Side-chain swaps in a nanobody against a YdhG-like protein

The target is a YdhG-like domain-containing protein from Devosiaceae.

Target sequence: MVADLLQIVRSFPQPVADLAQNLALTLLSVRPDLDAKARLGWGSVNYRHPTAGFVCAIFPMEDHVSLVFEHGRLLSSPLLEGDGKQVRFIRFEPGTPIPEDEIAILLAEAIALKA

Starting nanobody, numbered sequentially rather than by an antibody scheme: EVQLVESGGGLVQAGGSLRLSCVASGILIRDSVLAWYRQPPGNERDWVATIAPKGTEYADSVKGRFTVSRDNAKNTLYLQMNSLEPEDTATYYCWDFFTEIWGQGTLVTVSS

Computed backbone of the complex, before any changes:
Amino acid sequence: MVADLLQIVRSFPQPVADLAQNLALTLLSVRPDLDAKARLGWGSVNYRHPTAGFVCAIFPMEDHVSLVFEHGRLLSSPLLEGDGKQVRFIRFEPGTPIPEDEIAILLAEAIALKA
Amino acid sequence: EVQLVESGGGLVQAGGSLRLSCVASGILIRDSVLAWYRQPPGNERDWVATIAPKGTEYADSVKGRFTVSRDNAKNTLYLQMNSLEPEDTATYYCWDFFTEIWGQGTLVTVSS
């Protein structure tokens, strides 16, 4: 996981790289049962659950980090953005605290939808 | 409103080349994850290539022959297709991951 994330973030500005790493640590803390894998061509770290499959992905961008849920339309958090058919995401800005409790609820919901 | 418009398709002989374009509006392609898909006649859409702000990825069937690129100033995505084969015949679509918007497609026909 750490090596995968470092490969992704090394080409992004340091505030974004730090935020993405903090988000990854938060995901590990909340759901240590998720398996992280880098998609270098996509610039993302994808998280899969052993039985639910793909759950979410971290996408660092030039000035922010997005946490993306492929079936996010079915999730109930006010943090979710997006106008797609299914895909929703949470935009995190450097300097803004990561809301761990809300993320824990979202991850539990996302896993339950696929179980 | 997000819109993706493909162009550049046409008839080409096997071994030839084509360059497809996808002009975006309503999003900035520099901040997007974009992809090319293709739909052969009578078949499902197949993934071809993806471009992200800091990376690209290709389907095995097109590696070494196709190149995805972008021009951020023109907000345009490109697909350079070389060494075309009859099996590359399809309608080619661009697609944006975050908005899940598809273009209307451009037809490529590769004759043997």

All structures and effects on binding here are a computer model's predictions, not measurements.

What happens if F98G removes an aromatic ring from the binder's CDR3? Result: the variant is far less likely to bind, by the model. F98 nestles against target residues F59, M61, V68 and F89, and with glycine there is no reliable docking arrangement. This hydrophobic patch probably needs a substantial side chain to cover it. The starting design remains the parent, the best design so far, on which the next variant is built.

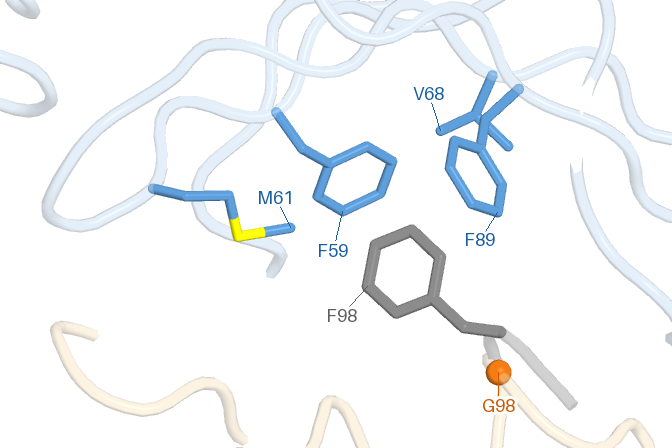
F98G beside target F59, M61, V68 and F89, with the old side chain gray, the new one orange and target residues blue. Each close-up shows one of several predicted models, with close polar atoms joined by dashes; some don't hold up in repeat predictions, and the text doesn't count them.

Does shortening an acidic side chain in CDR2, with E57D, matter? Result: the swap is predicted to be neutral. E57 forms a salt bridge with target R39, hydrogen-bonds to W42 and rests on G41. Aspartate keeps only the G41 contact, while binder P53 gains one with target M61. The lost polar links seem to be worth little, or else are offset. The parent stays.

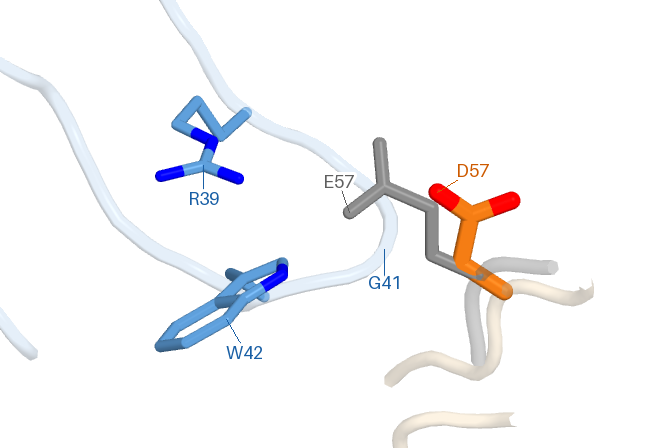
E57D with target R39, G41 and W42.

What about K54R, which trades one positive residue for another in CDR2? Result: it is predicted to improve binding. Lysine lies against target loop residues S11 and F12. Arginine does too, but adds hydrogen bonds to S11, including its backbone, and a salt bridge with target E62. Its longer reach and broad guanidinium group plausibly let it join these separate loops. K54R is carried forward.

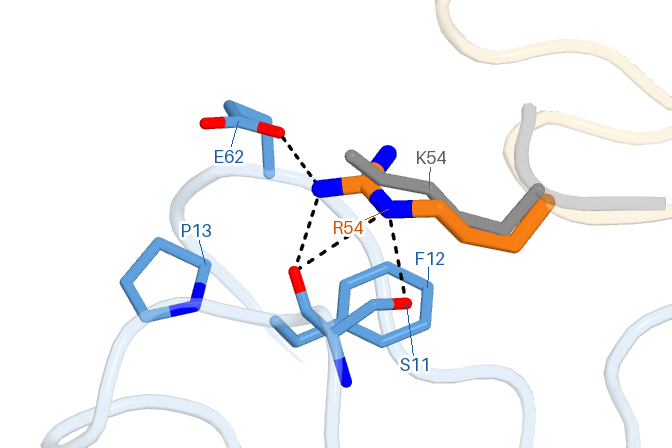
K54R with target S11, F12, P13 and E62.

How does the binder take G55P+F98V, a swap each in CDR2 and CDR3? Result: the variant comes out far behind in the prediction. In the parent, G55 grazes target L40 and G41 while F98 covers the hydrophobic patch; the variant cannot be placed with confidence. Valine may be too small, in keeping with F98G, and proline may strain the loop, but their effects cannot be separated. Neither is kept.

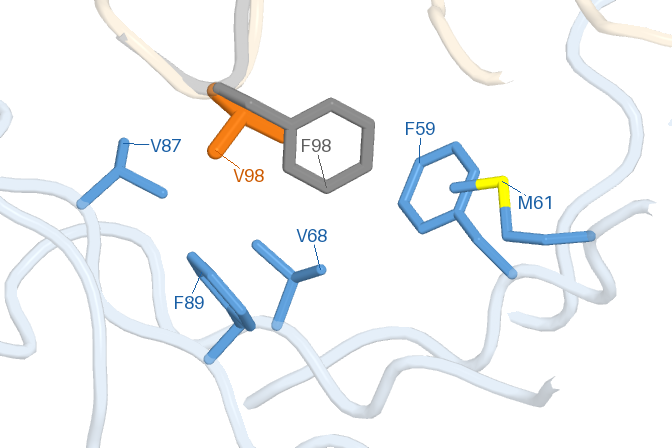
F98V with target F59, M61, V68, V87 and F89.

And if binder position 55 gains just a methyl group, through G55A? Result: the model finds this variant more likely to bind. Where glycine only brushed the target helix, alanine sits against its G41. Elsewhere, binder D31, P53 and E57 gain packing against target H64, M61 and G41 respectively, although E57 loses its hydrogen bond to W42. The methyl may fill a small gap and steady the loop. G55A joins K54R in the parent.

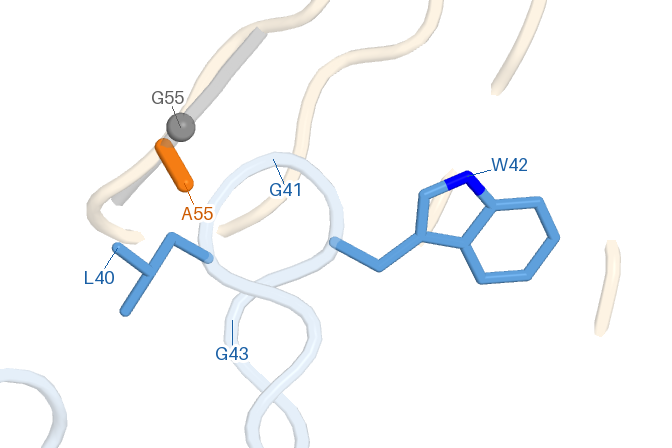
G55A with target L40, G41, W42 and G43.

What follows from putting branched hydrophobic residues side by side in CDR2, with P53L+R54V? Result: the pair is predicted to be strongly deleterious. The parent's P53 touches target F12 and M61, and R54 links target S11 and E62. No dependable complex emerges for the variant. Valine cannot make arginine's polar bonds, and losing proline may loosen the loop, so either swap could be responsible. Both are dropped.

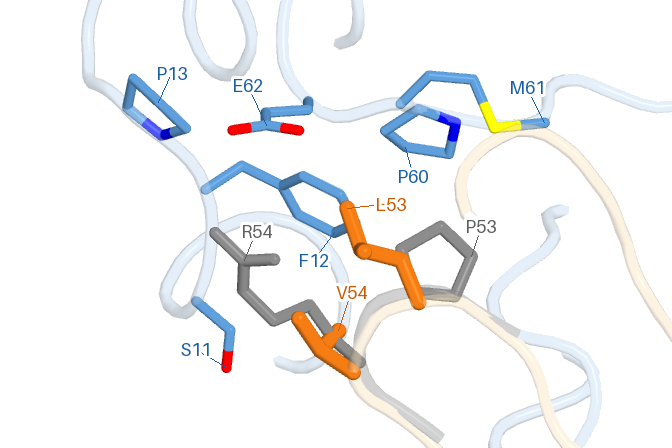
P53L+R54V with target S11, F12, P13, P60, M61 and E62.

Does T50L, replacing a small polar residue in CDR2 with a larger oily one, change anything? Result: it comes out about level in the prediction. Threonine and leucine both lean on target W42, and the extra bulk finds no new partner. The position appears to tolerate either, and the parent keeps threonine.

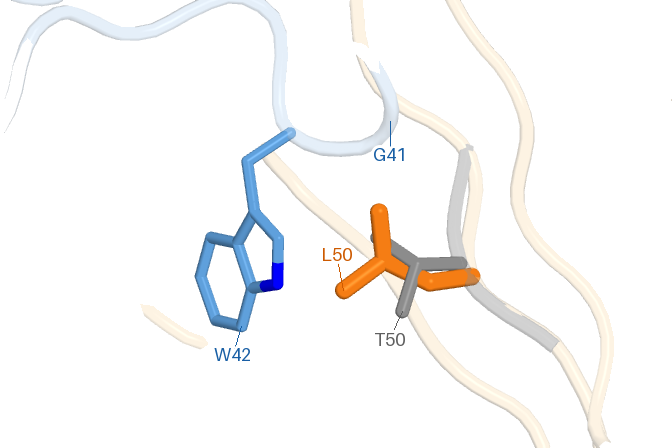
T50L with target G41 and W42.

Turning to CDR1, what does the much larger side chain of S32W do? Result: it is predicted to impair binding severely. Serine only skims target M61, and tryptophan makes no consistent contact with the target. Losing so faint a contact hardly explains the drop; perhaps the bulky ring disturbs the binder's own loops. The swap is discarded.

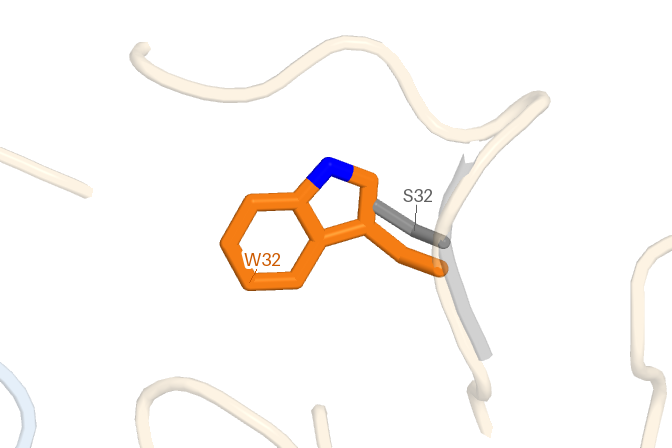
S32W, with no target residue near enough to be drawn.

What if F97L replaces a CDR3 ring with an aliphatic side chain? Result: by the model, the variant is about as likely to bind as the parent. F97 meets target W42, F59 and V68, whereas leucine reaches only F59. Binder D31 also loses touch with target H64, and binder A52 with target W42. The contacts do not explain why these losses cost so little. F97 stays.

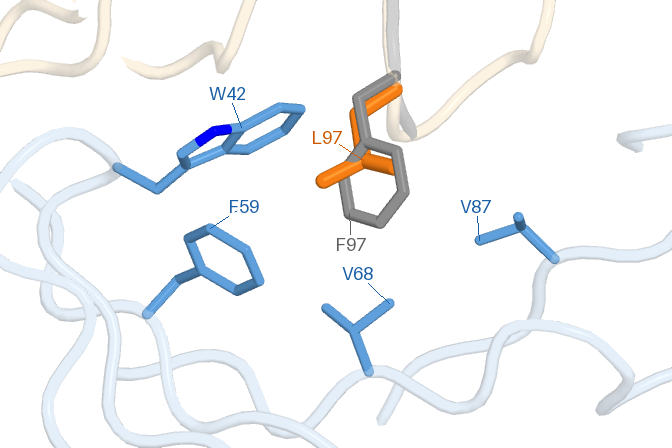
F97L with target W42, F59, V68 and V87.

Back in CDR1, how does S32T fare, keeping the hydroxyl and adding a methyl? Result: it comes out ahead in the prediction. Threonine, like serine, scarcely reaches target M61, so the contacts offer no explanation. A small branched residue might support the loop's shape in a space too tight for tryptophan. The parent now carries S32T+K54R+G55A.

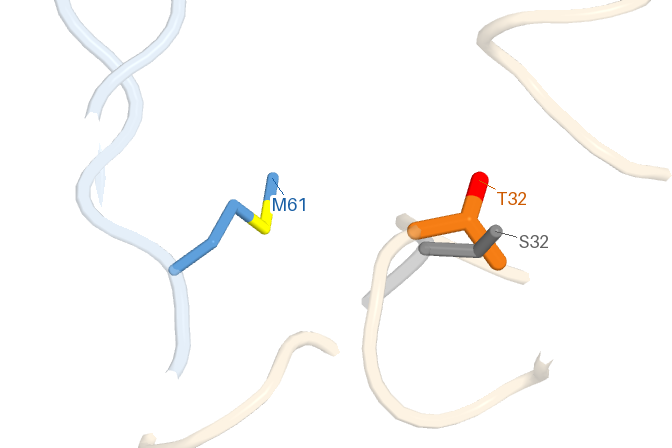
S32T with target M61.

What should we expect from T32V+R54Q, which removes that hydroxyl along with a positive charge in CDR2? Result: the variant is much less likely to bind, according to the model. The parent's T32 lies at the fringe of target M61, and its R54 engages target S11, F12 and E62; the variant has no trustworthy placement. Glutamine cannot form the salt bridge, a plausible cost, but valine's share is unknown. The parent is unchanged.

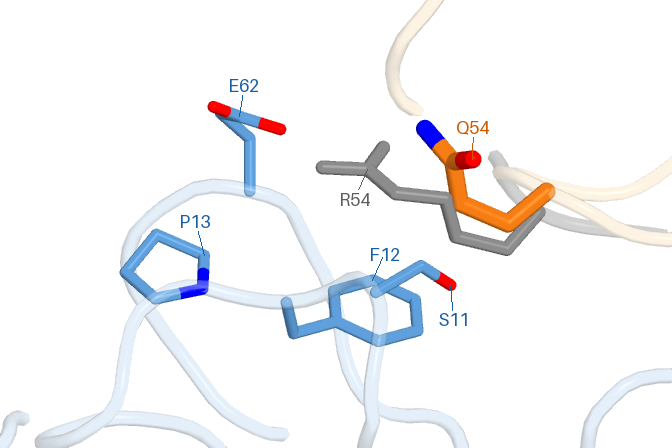
R54Q with target S11, F12, P13 and E62.

Does adding a positive charge to CDR1 with L28R make a difference? Result: the predicted effect is neutral. Neither leucine nor arginine holds a lasting contact with the target, which probably explains why so different a side chain matters so little. The swap is not kept.

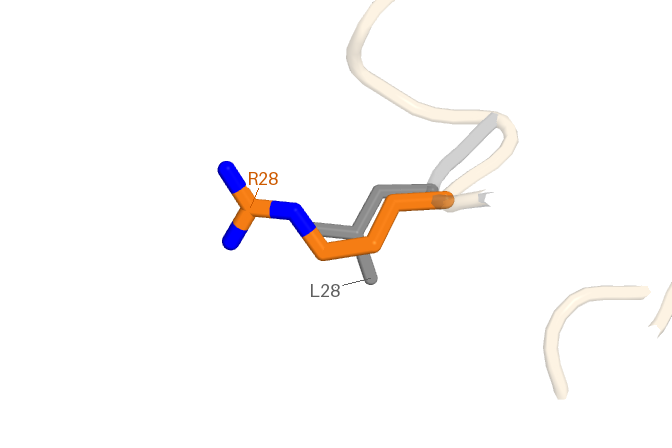
L28R, with no target residue close enough to appear.

What happens when A55Q puts a longer, polar side chain into CDR2? Result: it is predicted to impair binding. Alanine touches target G41, and glutamine touches both G41 and L40, so a wider contact need not be a better one. Given that alanine also outdid glycine, the site seems to suit a methyl, while glutamine may crowd the helix or bury its amide without a partner. A55 remains.

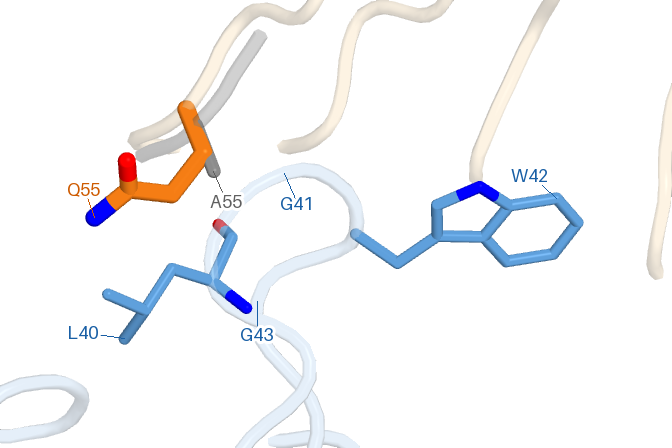
A55Q with target L40, G41, W42 and G43.

How about E100Q, which keeps the shape of a CDR3 side chain but removes its charge? Result: the variant falls far behind in the prediction. E100 lies along the target loop of G84, K85, Q86 and V87, hydrogen-bonding to the backbone from K85 through V87. Glutamine retains bonds to those residues but fits closely only against V87. A charged carboxylate probably accepts stronger hydrogen bonds from backbone NH groups, and the nearby target K85 may favor a negative charge. E100 stays.

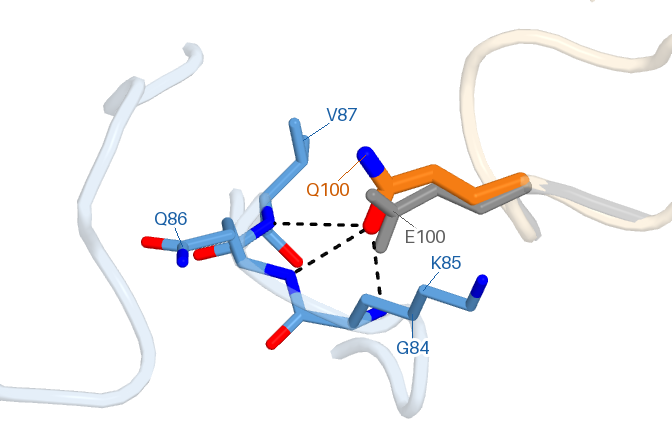
E100Q with target G84, K85, Q86 and V87.

What if both CDR3 phenylalanines change together, as F97L+F98Y? Result: the combination is predicted to be highly deleterious. As before, L97 keeps target F59 but gives up W42 and V68, and binder A52 loses target W42. Y98 holds target M61, V68 and F89 and turns a packing contact with S66 into a hydrogen bond, but loses F59. Since F97L alone was neutral in an earlier parent, suspicion falls on the new hydroxyl in a hydrophobic patch, though the swaps may be harmful only together. Neither is carried forward.

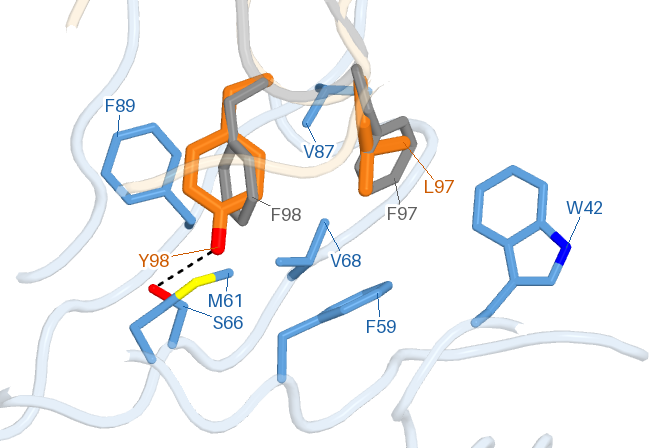
F97L+F98Y with target W42, F59, M61, S66, V68 and F89.

How does E57D+F97Y fare, pairing the shorter CDR2 acid with a hydroxyl on the other CDR3 ring? Result: the pair is predicted to be beneficial. D57 rests on target G41, just as E57 does in this parent. Y97 preserves the ring's contacts with target W42, F59 and V68, and also reaches E70 and hydrogen-bonds to it. That bond is the likelier source of the gain, since E57D alone was neutral earlier, although F97Y has not been tried by itself. Both swaps enter the parent.

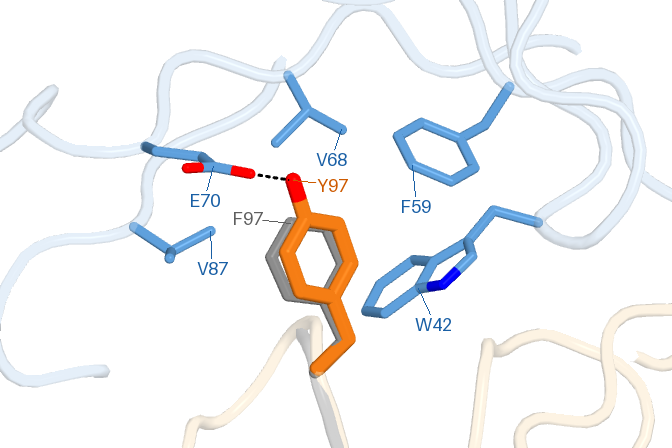
F97Y with target W42, F59, V68, E70 and V87.

What does R54T do, placing a short, uncharged residue in CDR2? Result: the variant is less likely to bind, by the model. Threonine still touches target S11 and F12 but loses arginine's hydrogen bond to the S11 backbone and its salt bridge with E62. Binder R30 pairs with target E62 instead, apparently without making up the difference. R54 is retained.

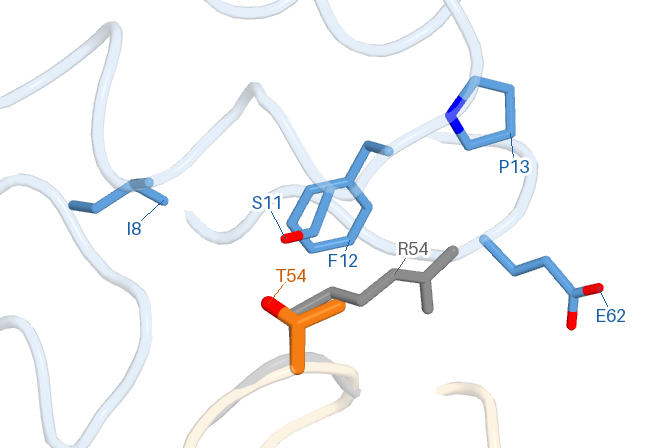
R54T with target I8, S11, F12, P13 and E62.

The best design overall carries S32T+K54R+G55A+E57D+F97Y. It comes out far ahead of the starting nanobody in the prediction, and its interface is modelled with confidence.

Final sequence: EVQLVESGGGLVQAGGSLRLSCVASGILIRDTVLAWYRQPPGNERDWVATIAPRATDYADSVKGRFTVSRDNAKNTLYLQMNSLEPEDTATYYCWDYFTEIWGQGTLVTVSS

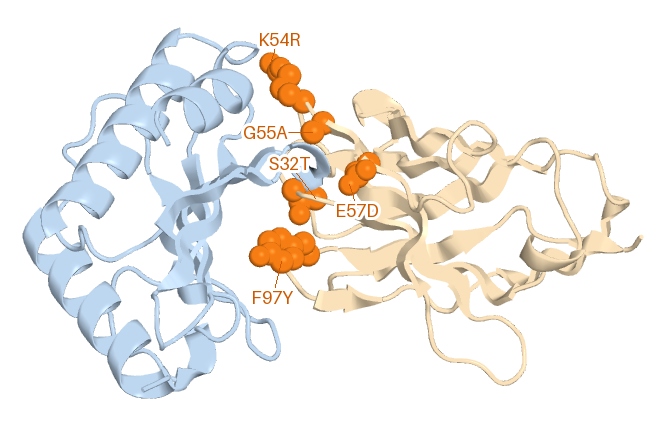
The whole final complex, with the target pale blue, the binder pale orange and side chains that differ from the start as orange spheres.

So what does this target want from a binder? In CDR3, the predictions favor phenylalanine at 98 to cover target F59, M61, V68 and F89, and a charged glutamate at 100 to hold the target backbone from K85 to V87. Binder position 97 is more forgiving, but tyrosine appears to suit it best, combining hydrophobic packing with a hydrogen bond to target E70.

In the other loops, they favor arginine at binder position 54 to span target S11 and E62, alanine at 55 against target G41, and threonine at 32, for reasons the contacts leave open. Binder V33, T50, A52 and W95 gather around target W42, though of these only T50 was varied. Binder positions 28, 50 and 57 tolerate the swaps tried.

The predictions argue against stripping the ring from binder position 98, neutralizing 100, giving up arginine at 54, or putting bulk at 32 or 55. Tyrosine at 98 is also suspect. An added polar group seems most useful when it reaches a partner while leaving the existing hydrophobic packing intact.